Tuning a helical minibinder against a bacterial CENP-V/GFA protein

The target was a bacterial CENP-V/GFA domain-containing protein.

Target sequence: MYILGACHCGNISFELDWPDDDAIPARRCGCGFCRKHGGVWTASPGGRLAVTLRDRRRVSHYRFGTGTADFHICSDCGVAPLVTSEIGGRLHAVVSVNAFETPDLPLGDAVDVSFDGESEAERLARRARNWIPDVRFA

Starting minibinder, 80 residues: SLHLYRIIAAYTKIRNRYKAKKSAAFDKLVKAMESDSKASLKLQARLRKKIQRLSKKQMKQRRKQMKYEKKLNKLEKAAQ

In silico complex, binder last:
Amino acid sequence: MYILGACHCGNISFELDWPDDDAIPARRCGCGFCRKHGGVWTASPGGRLAVTLRDRRRVSHYRFGTGTADFHICSDCGVAPLVTSEIGGRLHAVVSVNAFETPDLPLGDAVDVSFDGESEAERLARRARNWIPDVRFA
Amino acid sequence: SLHLYRIIAAYTKIRNRYKAKKSAAFDKLVKAMESDSKASLKLQARLRKKIQRLSKKQMKQRRKQMKYEKKLNKLEKAAQ
């Protein structure tokens, strides 16, 4: 599948090459930030992500907890279309299903998840297995 | 059976060929996105269509591969 997404004003947009036509898994994160922001995330370990920024100076980078995840937030509209994490020198990502612009995607039901109690090493290992491993900014 | 293993391998090989072609087209798309010229925007549109077509072909082969993997798994369970 070829999936388009964006923040509300279009400053942050992405093109996601999803390697199959299976149901897109959705994970509703229960952490304090994601609860407040409405974060529902997805990724494919076989996926490729191209991110376009109209104005990179209008992107807020938010980190908390272990500081290993970077929430890309549009400074104009407040939407966070993606989160990145650098693992072994390679950028990985998840995207918000709420940022999808492509219609009629086979979205799975959102599953409530919590990663409380994970060590930093466990957290990075999980991201390395599950997140999008090919991320390009244009 | 050996026949099912050969069928699965054939679909996997074709799927991987489409994946490789799609990956190359995606690399060209990312390069083209560095420019907003009229020619570059036309190239981007063609590459997006190519990626979508290759993605459909790859998914078709994956469905065929999974069909025969399910058959093989059932036969191997029944042989236990």
């Amino acid at each position: 599948m070829y999936i388009l997404g964006a923040c509300h004003c279009g400053n942050i947009s992405f093109e996601l090459d999803w390697p199959d036509d299976d149901a897109i898994p959705a994970r509703r994160c229960g952490c304090g930030f994601c609860r407040k922001h409405g974060g529902v995330w997805t990724a494919s370990p076989g996926g490729r992500l191209a991110v376009t920024l109209r104005d990179r100076r209008r992107v807020s980078h938010y980190r908390f907890g272990t500081g290993t995840a970077d929430f890309h937030i549009c400074s104009d509209c407040g939407v966070a279309p993606l989160v990145t994490s650098e693992i072994g020198g390679r950028l990985h990502a998840v995207v918000s299903v709420n940022a999808f612009e492509t219609p009629d995607l086979p979205l799975g039901d959102a599953v409530d998840v919590s990663f409380d109690g994970e060590s930093e090493a466990e957290r990075l290992a999980r991201r390395a297995r599950n997140w999008i491993p090919d991320v390009r900014f244009a | 059976s050996l026949h099912l293993y050969r069928i699965i391998a054939a679909y996997t090989k074709i799927r991987n060929r489409y994946k490789a072609k799609k990956s190359a087209a995606f690399d060209k798309l990312v390069k083209a996105m560095e420019s907003d010229s009229k020619a570059s925007l036309k190239l981007q549109a063609r590459l997006r269509k190519k990626i979508q077509r290759l993605s459909k072909k790859q998914m078709k082969q994956r469905r065929k591969q999974m069909k025969y993997e399910k058959k093989l798994n059932k036969l191997e369970k029944a042989a236990q």

All structures and outcomes here were computed rather than measured, with each change in binding reflecting how a structure prediction model rated that mutant's interface.

The first mutant carried Leu29Gly, in the binder's first helix, and its predicted affinity fell. Leu29 had only grazed the target's Tyr2 and Glu15, yet without it the model could not place the binder reliably. Glycine tends to destabilize helices, so the cost may have come from the binder's own structure more than from lost contact.

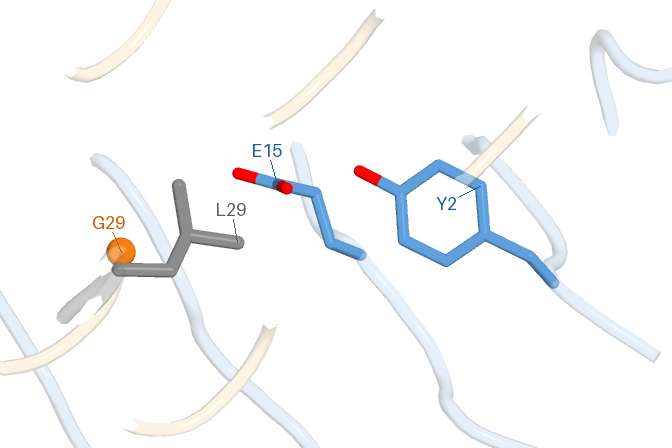
Leu29Gly beside target Tyr2 and Glu15, with the old side chain in gray, the new residue in orange and the target's residues in blue. Only one of the repeated predictions is pictured each time, with dashes for its possible hydrogen bonds; the description keeps to bonds found in a majority of the models.

Asp27Glu, in the same helix, ranked about level with the parent, which was still the starting design. Asp27 formed salt bridges with the target's Arg48 and Arg136, and the longer glutamate kept them. It also came near the like-charged target Asp134, while the binder picked up some packing elsewhere, against target Ala50 and Glu15. Either acid appeared to suit this basic patch, and the aspartate stayed.

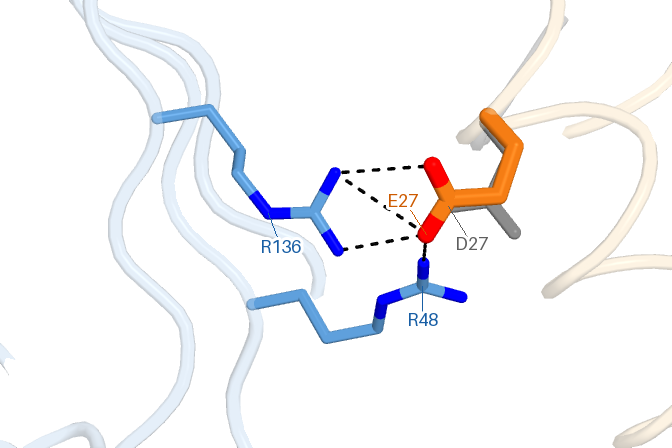
Asp27Glu with target Arg48 and Arg136.

Phe26Arg ranked far lower than the parent. Phe26 reached from the first helix onto the target's strands, lying against Tyr2, Asp17, Arg48, Leu49 and Ala50. With arginine there, the model found no convincing binding mode. A flat ring can cover the nonpolar parts of such side chains, a job probably ill suited to a flexible, charged residue.

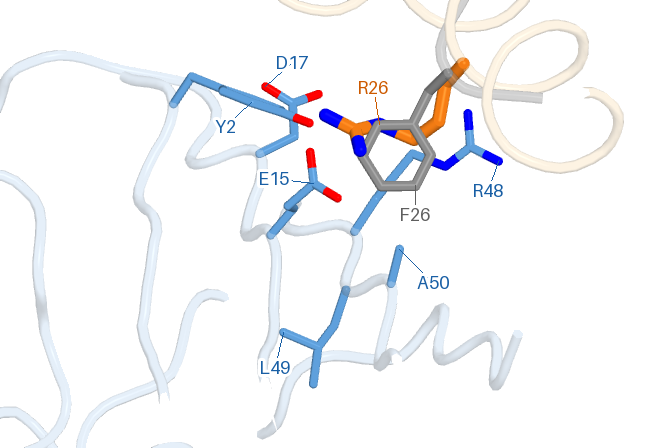
Phe26Arg, laid onto the parent's pose, with target Tyr2, Asp17, Arg48 and Ala50.

With Lys19Arg, also in the first helix, predicted affinity rose sharply. The lysine had made no consistent contact, whereas the arginine rested against Pro19 in a target loop. Nearby, the binder's Arg15 gained a salt bridge to target Asp21. Other contacts shifted too: binder Phe26 traded target Ala50 for Glu15, binder Met33 took up Ala50, and binder Asp27 lost its bridge to target Arg136. The gain may have reflected this broader resettling as much as the arginine's own contact. This mutant became the parent.

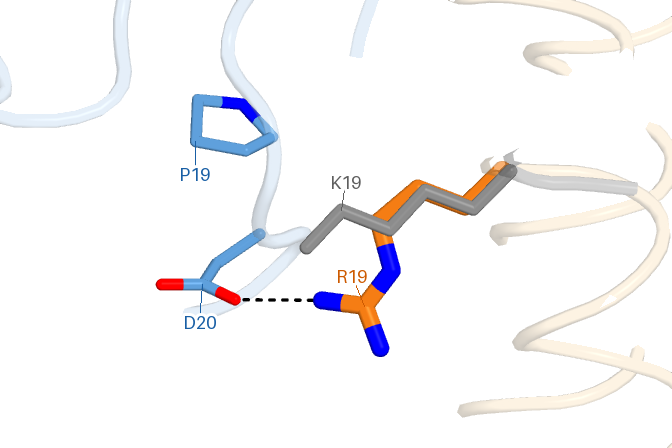
Lys19Arg near target Pro19 and Asp20, with the old binder laid onto the new pose.

Gln58Ser, in the second helix, made the design far more likely to bind, by the model. The glutamine had hydrogen-bonded to the backbone of target Pro19, and the serine bonded to target Asp21 instead. A short hydroxyl side chain plausibly fitted better against this acidic loop. The binder's Arg19 lost its packing against Pro19, so that contact was evidently dispensable. Ser58 was carried forward with Arg19.

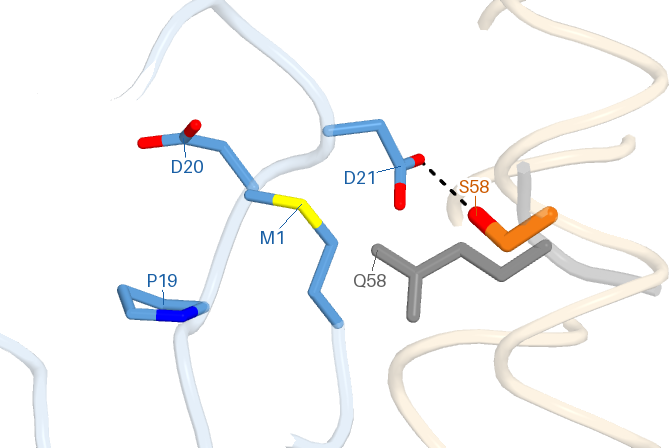
Gln58Ser with target Met1, Pro19, Asp20 and Asp21.

On this new parent, Phe26Leu sent predicted affinity steeply down. The ring had been lying among the target's Tyr2, Glu15, Asp17 and Arg48, and the leucine mutant could not be docked with confidence. Leucine is hydrophobic but smaller and not flat, which suggested that greasiness alone was insufficient here.

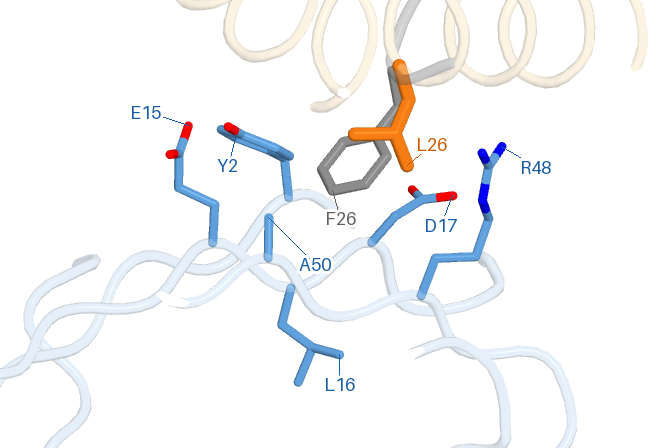
Phe26Leu among target Tyr2, Glu15, Asp17 and Arg48.

Phe26Ile also ranked far below the parent, with no dependable arrangement of the two proteins. Isoleucine branches close to the backbone, and it probably could not spread across the target's strands from Tyr2 to Arg48 as the ring had.

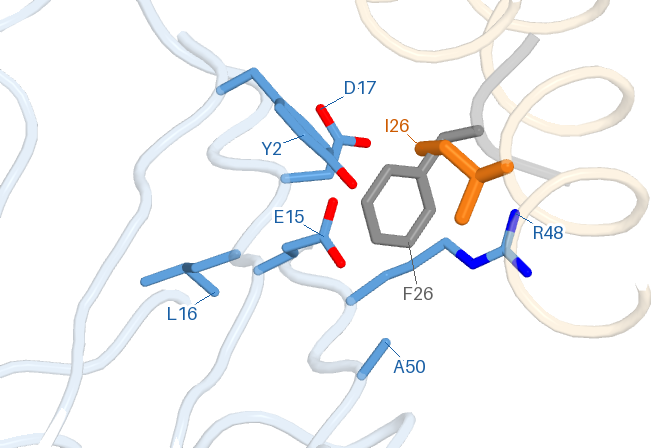
Phe26Ile among target Tyr2, Glu15, Asp17 and Arg48.

Leu29Gly was tried again, now alongside Arg19 and Ser58, and predicted affinity fell a long way. The leucine only brushed target Glu15, and the glycine had no lasting contact. Elsewhere the binder even gained a hydrogen bond to the backbone of target Pro19 and packing against target Ala138. The contacts did not explain the drop, leaving a less stable helix as a reasonable guess.

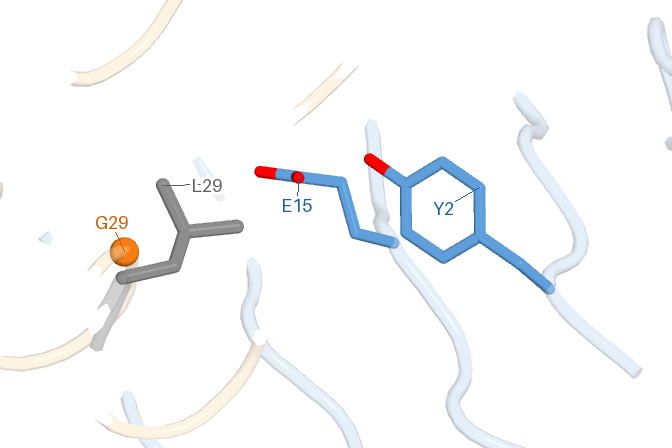
Leu29Gly with target Tyr2 and Glu15.

Phe26Gly left the design far less likely to bind, by the model, which could no longer settle on a complex. The mutation removed the entire side chain that had met target Tyr2, Glu15, Asp17 and Arg48, and it may have loosened the helix as well.

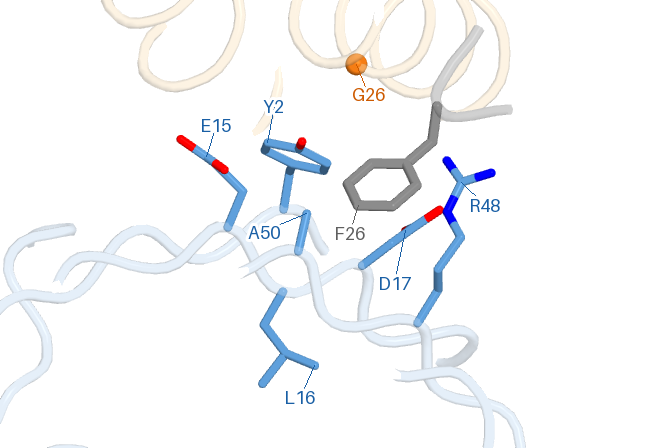
Phe26Gly facing target Tyr2, Glu15, Asp17 and Arg48.

Phe26Arg, repeated on the current parent, again ranked far lower. Once the ring's packing against the target's strands was gone, the binder's placement became uncertain. Whatever Arg19 and Ser58 had added apparently could not make up for the phenylalanine.

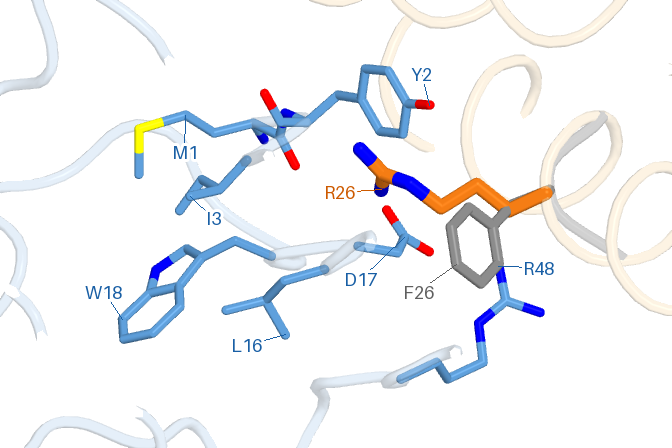
Phe26Arg, laid onto the parent's pose, with target Met1, Tyr2, Asp17, Trp18 and Arg48.

Arg48Leu, in the binder's second helix, caused a large fall in predicted affinity. The binder's Arg48 had both lain against target Glu15 and formed a salt bridge with it. Leucine has no charge to pair with that acid, a likely reason why the mutant yielded no trustworthy complex.

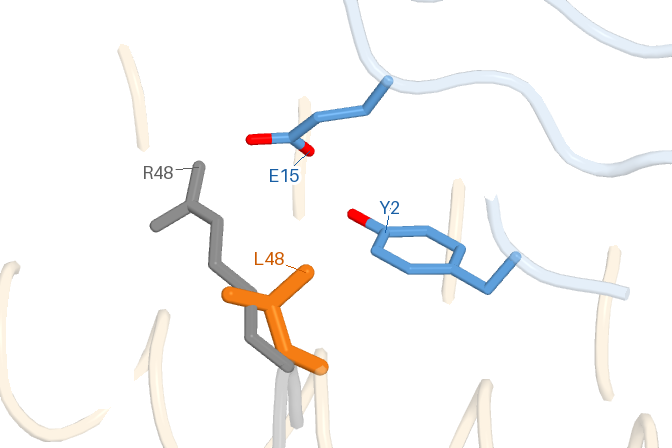
The binder's Arg48Leu beside target Tyr2 and Glu15.

Arg19Ile left predicted affinity essentially unchanged. In this parent the arginine only skimmed the target's Pro19, Asp20 and Asp21, and isoleucine did the same. Despite the earlier gain from Lys19Arg, a positive charge here seemed unnecessary, at least with Ser58 present. The parent kept its arginine.

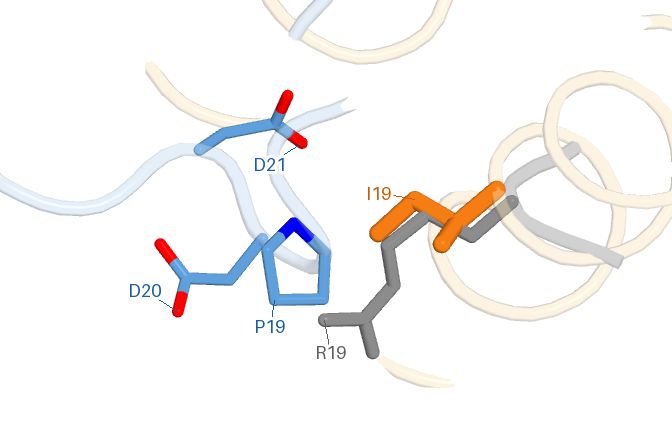
Arg19Ile next to target Pro19, Asp20 and Asp21.

Met59Glu, in the second helix, ranked lower. The methionine sat against target Met1 and Asp21. Glutamate kept those contacts but brought a negative charge close to Asp21, and repulsion probably contributed to the loss. The binder also gave up packing from Lys22 to target Met1 and from Ser55 to target Tyr2, though it gained hydrogen bonds to the target's backbone.

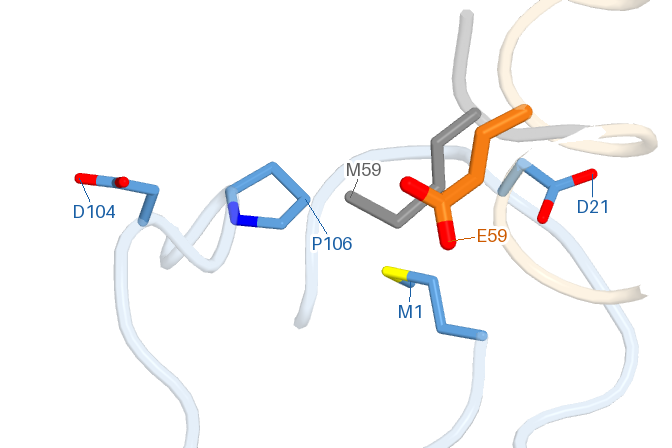
Met59Glu with target Met1, Asp21, Asp104 and Pro106.

Ile51Leu, in the same helix, raised predicted affinity. Both side chains leaned on target Tyr2, but in the mutant the binder's Arg19 also lay against target Asp20 and formed a salt bridge with Asp21. Leucine branches farther from the backbone and favors helices more than isoleucine does, so it may have let the binder sit better. Leu51 joined Arg19 and Ser58 in the parent.

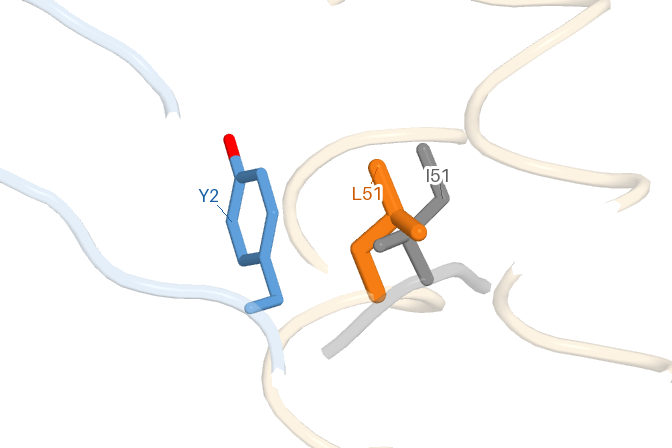
Ile51Leu beside target Tyr2.

With Arg48Ile, the binder ranked far lower. Isoleucine still touched target Glu15, but the salt bridge was gone. Binder Phe26 shifted from target Glu15 toward Leu49 and Ala50, and packing against target Met1 and Asp20 was reduced. Together with Arg48Leu, this suggested that hydrophobic contact could not replace the charge pair.

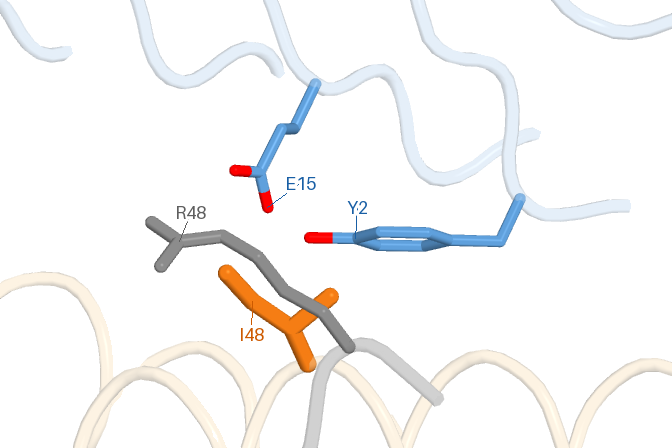
The binder's Arg48Ile beside target Tyr2 and Glu15.

Gln52Leu, in the second helix, was about as likely to bind as the parent, by the model. Either residue rested on target Tyr2, so the glutamine's amide seemed to add little. Binder Met59 gained packing against target Asp21, while binder Arg19 lost it against Asp20. The mutation was not kept.

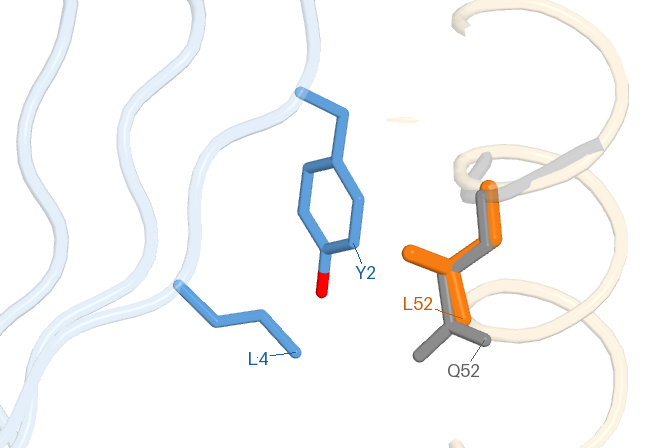
Gln52Leu with target Tyr2 and Leu4.

Arg62Ile, farther along the second helix, lowered predicted affinity sharply. The arginine had stretched along target Asp21 and formed a salt bridge with Asp22. Isoleucine touched Asp20 instead, and the hydrogen bond from binder Ser58 to Asp21 disappeared. A short nonpolar side chain was probably a poor match for this run of acids.

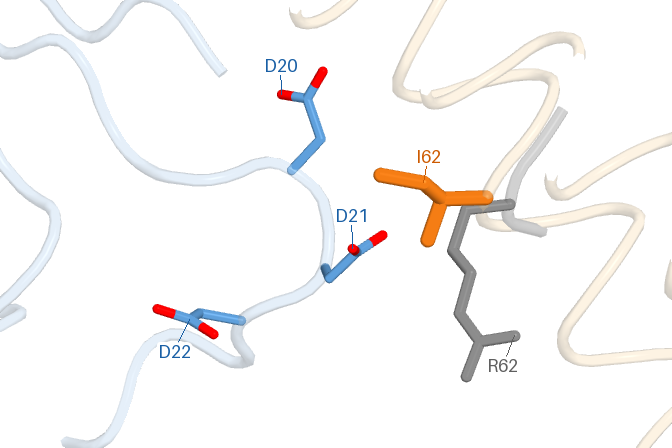
Arg62Ile with target Asp20, Asp21 and Asp22.

The best design of the series combined Lys19Arg, Ile51Leu and Gln58Ser. It ranked far higher than the start, and its interface was predicted with confidence.

Final sequence: SLHLYRIIAAYTKIRNRYRAKKSAAFDKLVKAMESDSKASLKLQARLRKKLQRLSKKSMKQRRKQMKYEKKLNKLEKAAQ

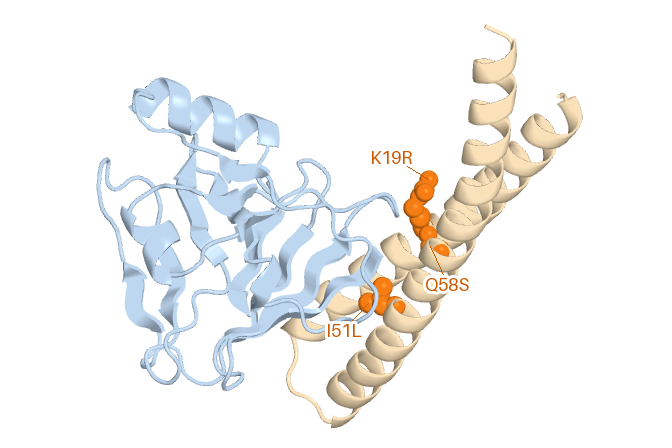
The final complex, with the target in pale blue, the binder in pale orange and the side chains from Lys19Arg, Ile51Leu and Gln58Ser as orange spheres.

On the target's strands, the predictions favored a phenylalanine at binder position 26, covering target Tyr2, Glu15, Asp17 and Arg48, and an arginine at binder position 48 to pair with target Glu15. Against target Tyr2, leucine was preferred to isoleucine at binder position 51, while position 52 accepted glutamine or leucine. Either acid served at binder position 27, opposite the target's Arg48.

At the target's acidic loop, Asp20 to Asp22, the predictions favored a small hydrogen-bonding serine at binder position 58 and an arginine at 62. Arginine ranked well above lysine at binder position 19, although isoleucine later did about as well. The things to avoid in the binder, by the model, were aliphatic, charged or missing side chains in place of Phe26, nonpolar replacements for Arg48 or Arg62, an acid at position 59, and glycine at position 29, even though that position hardly met the target.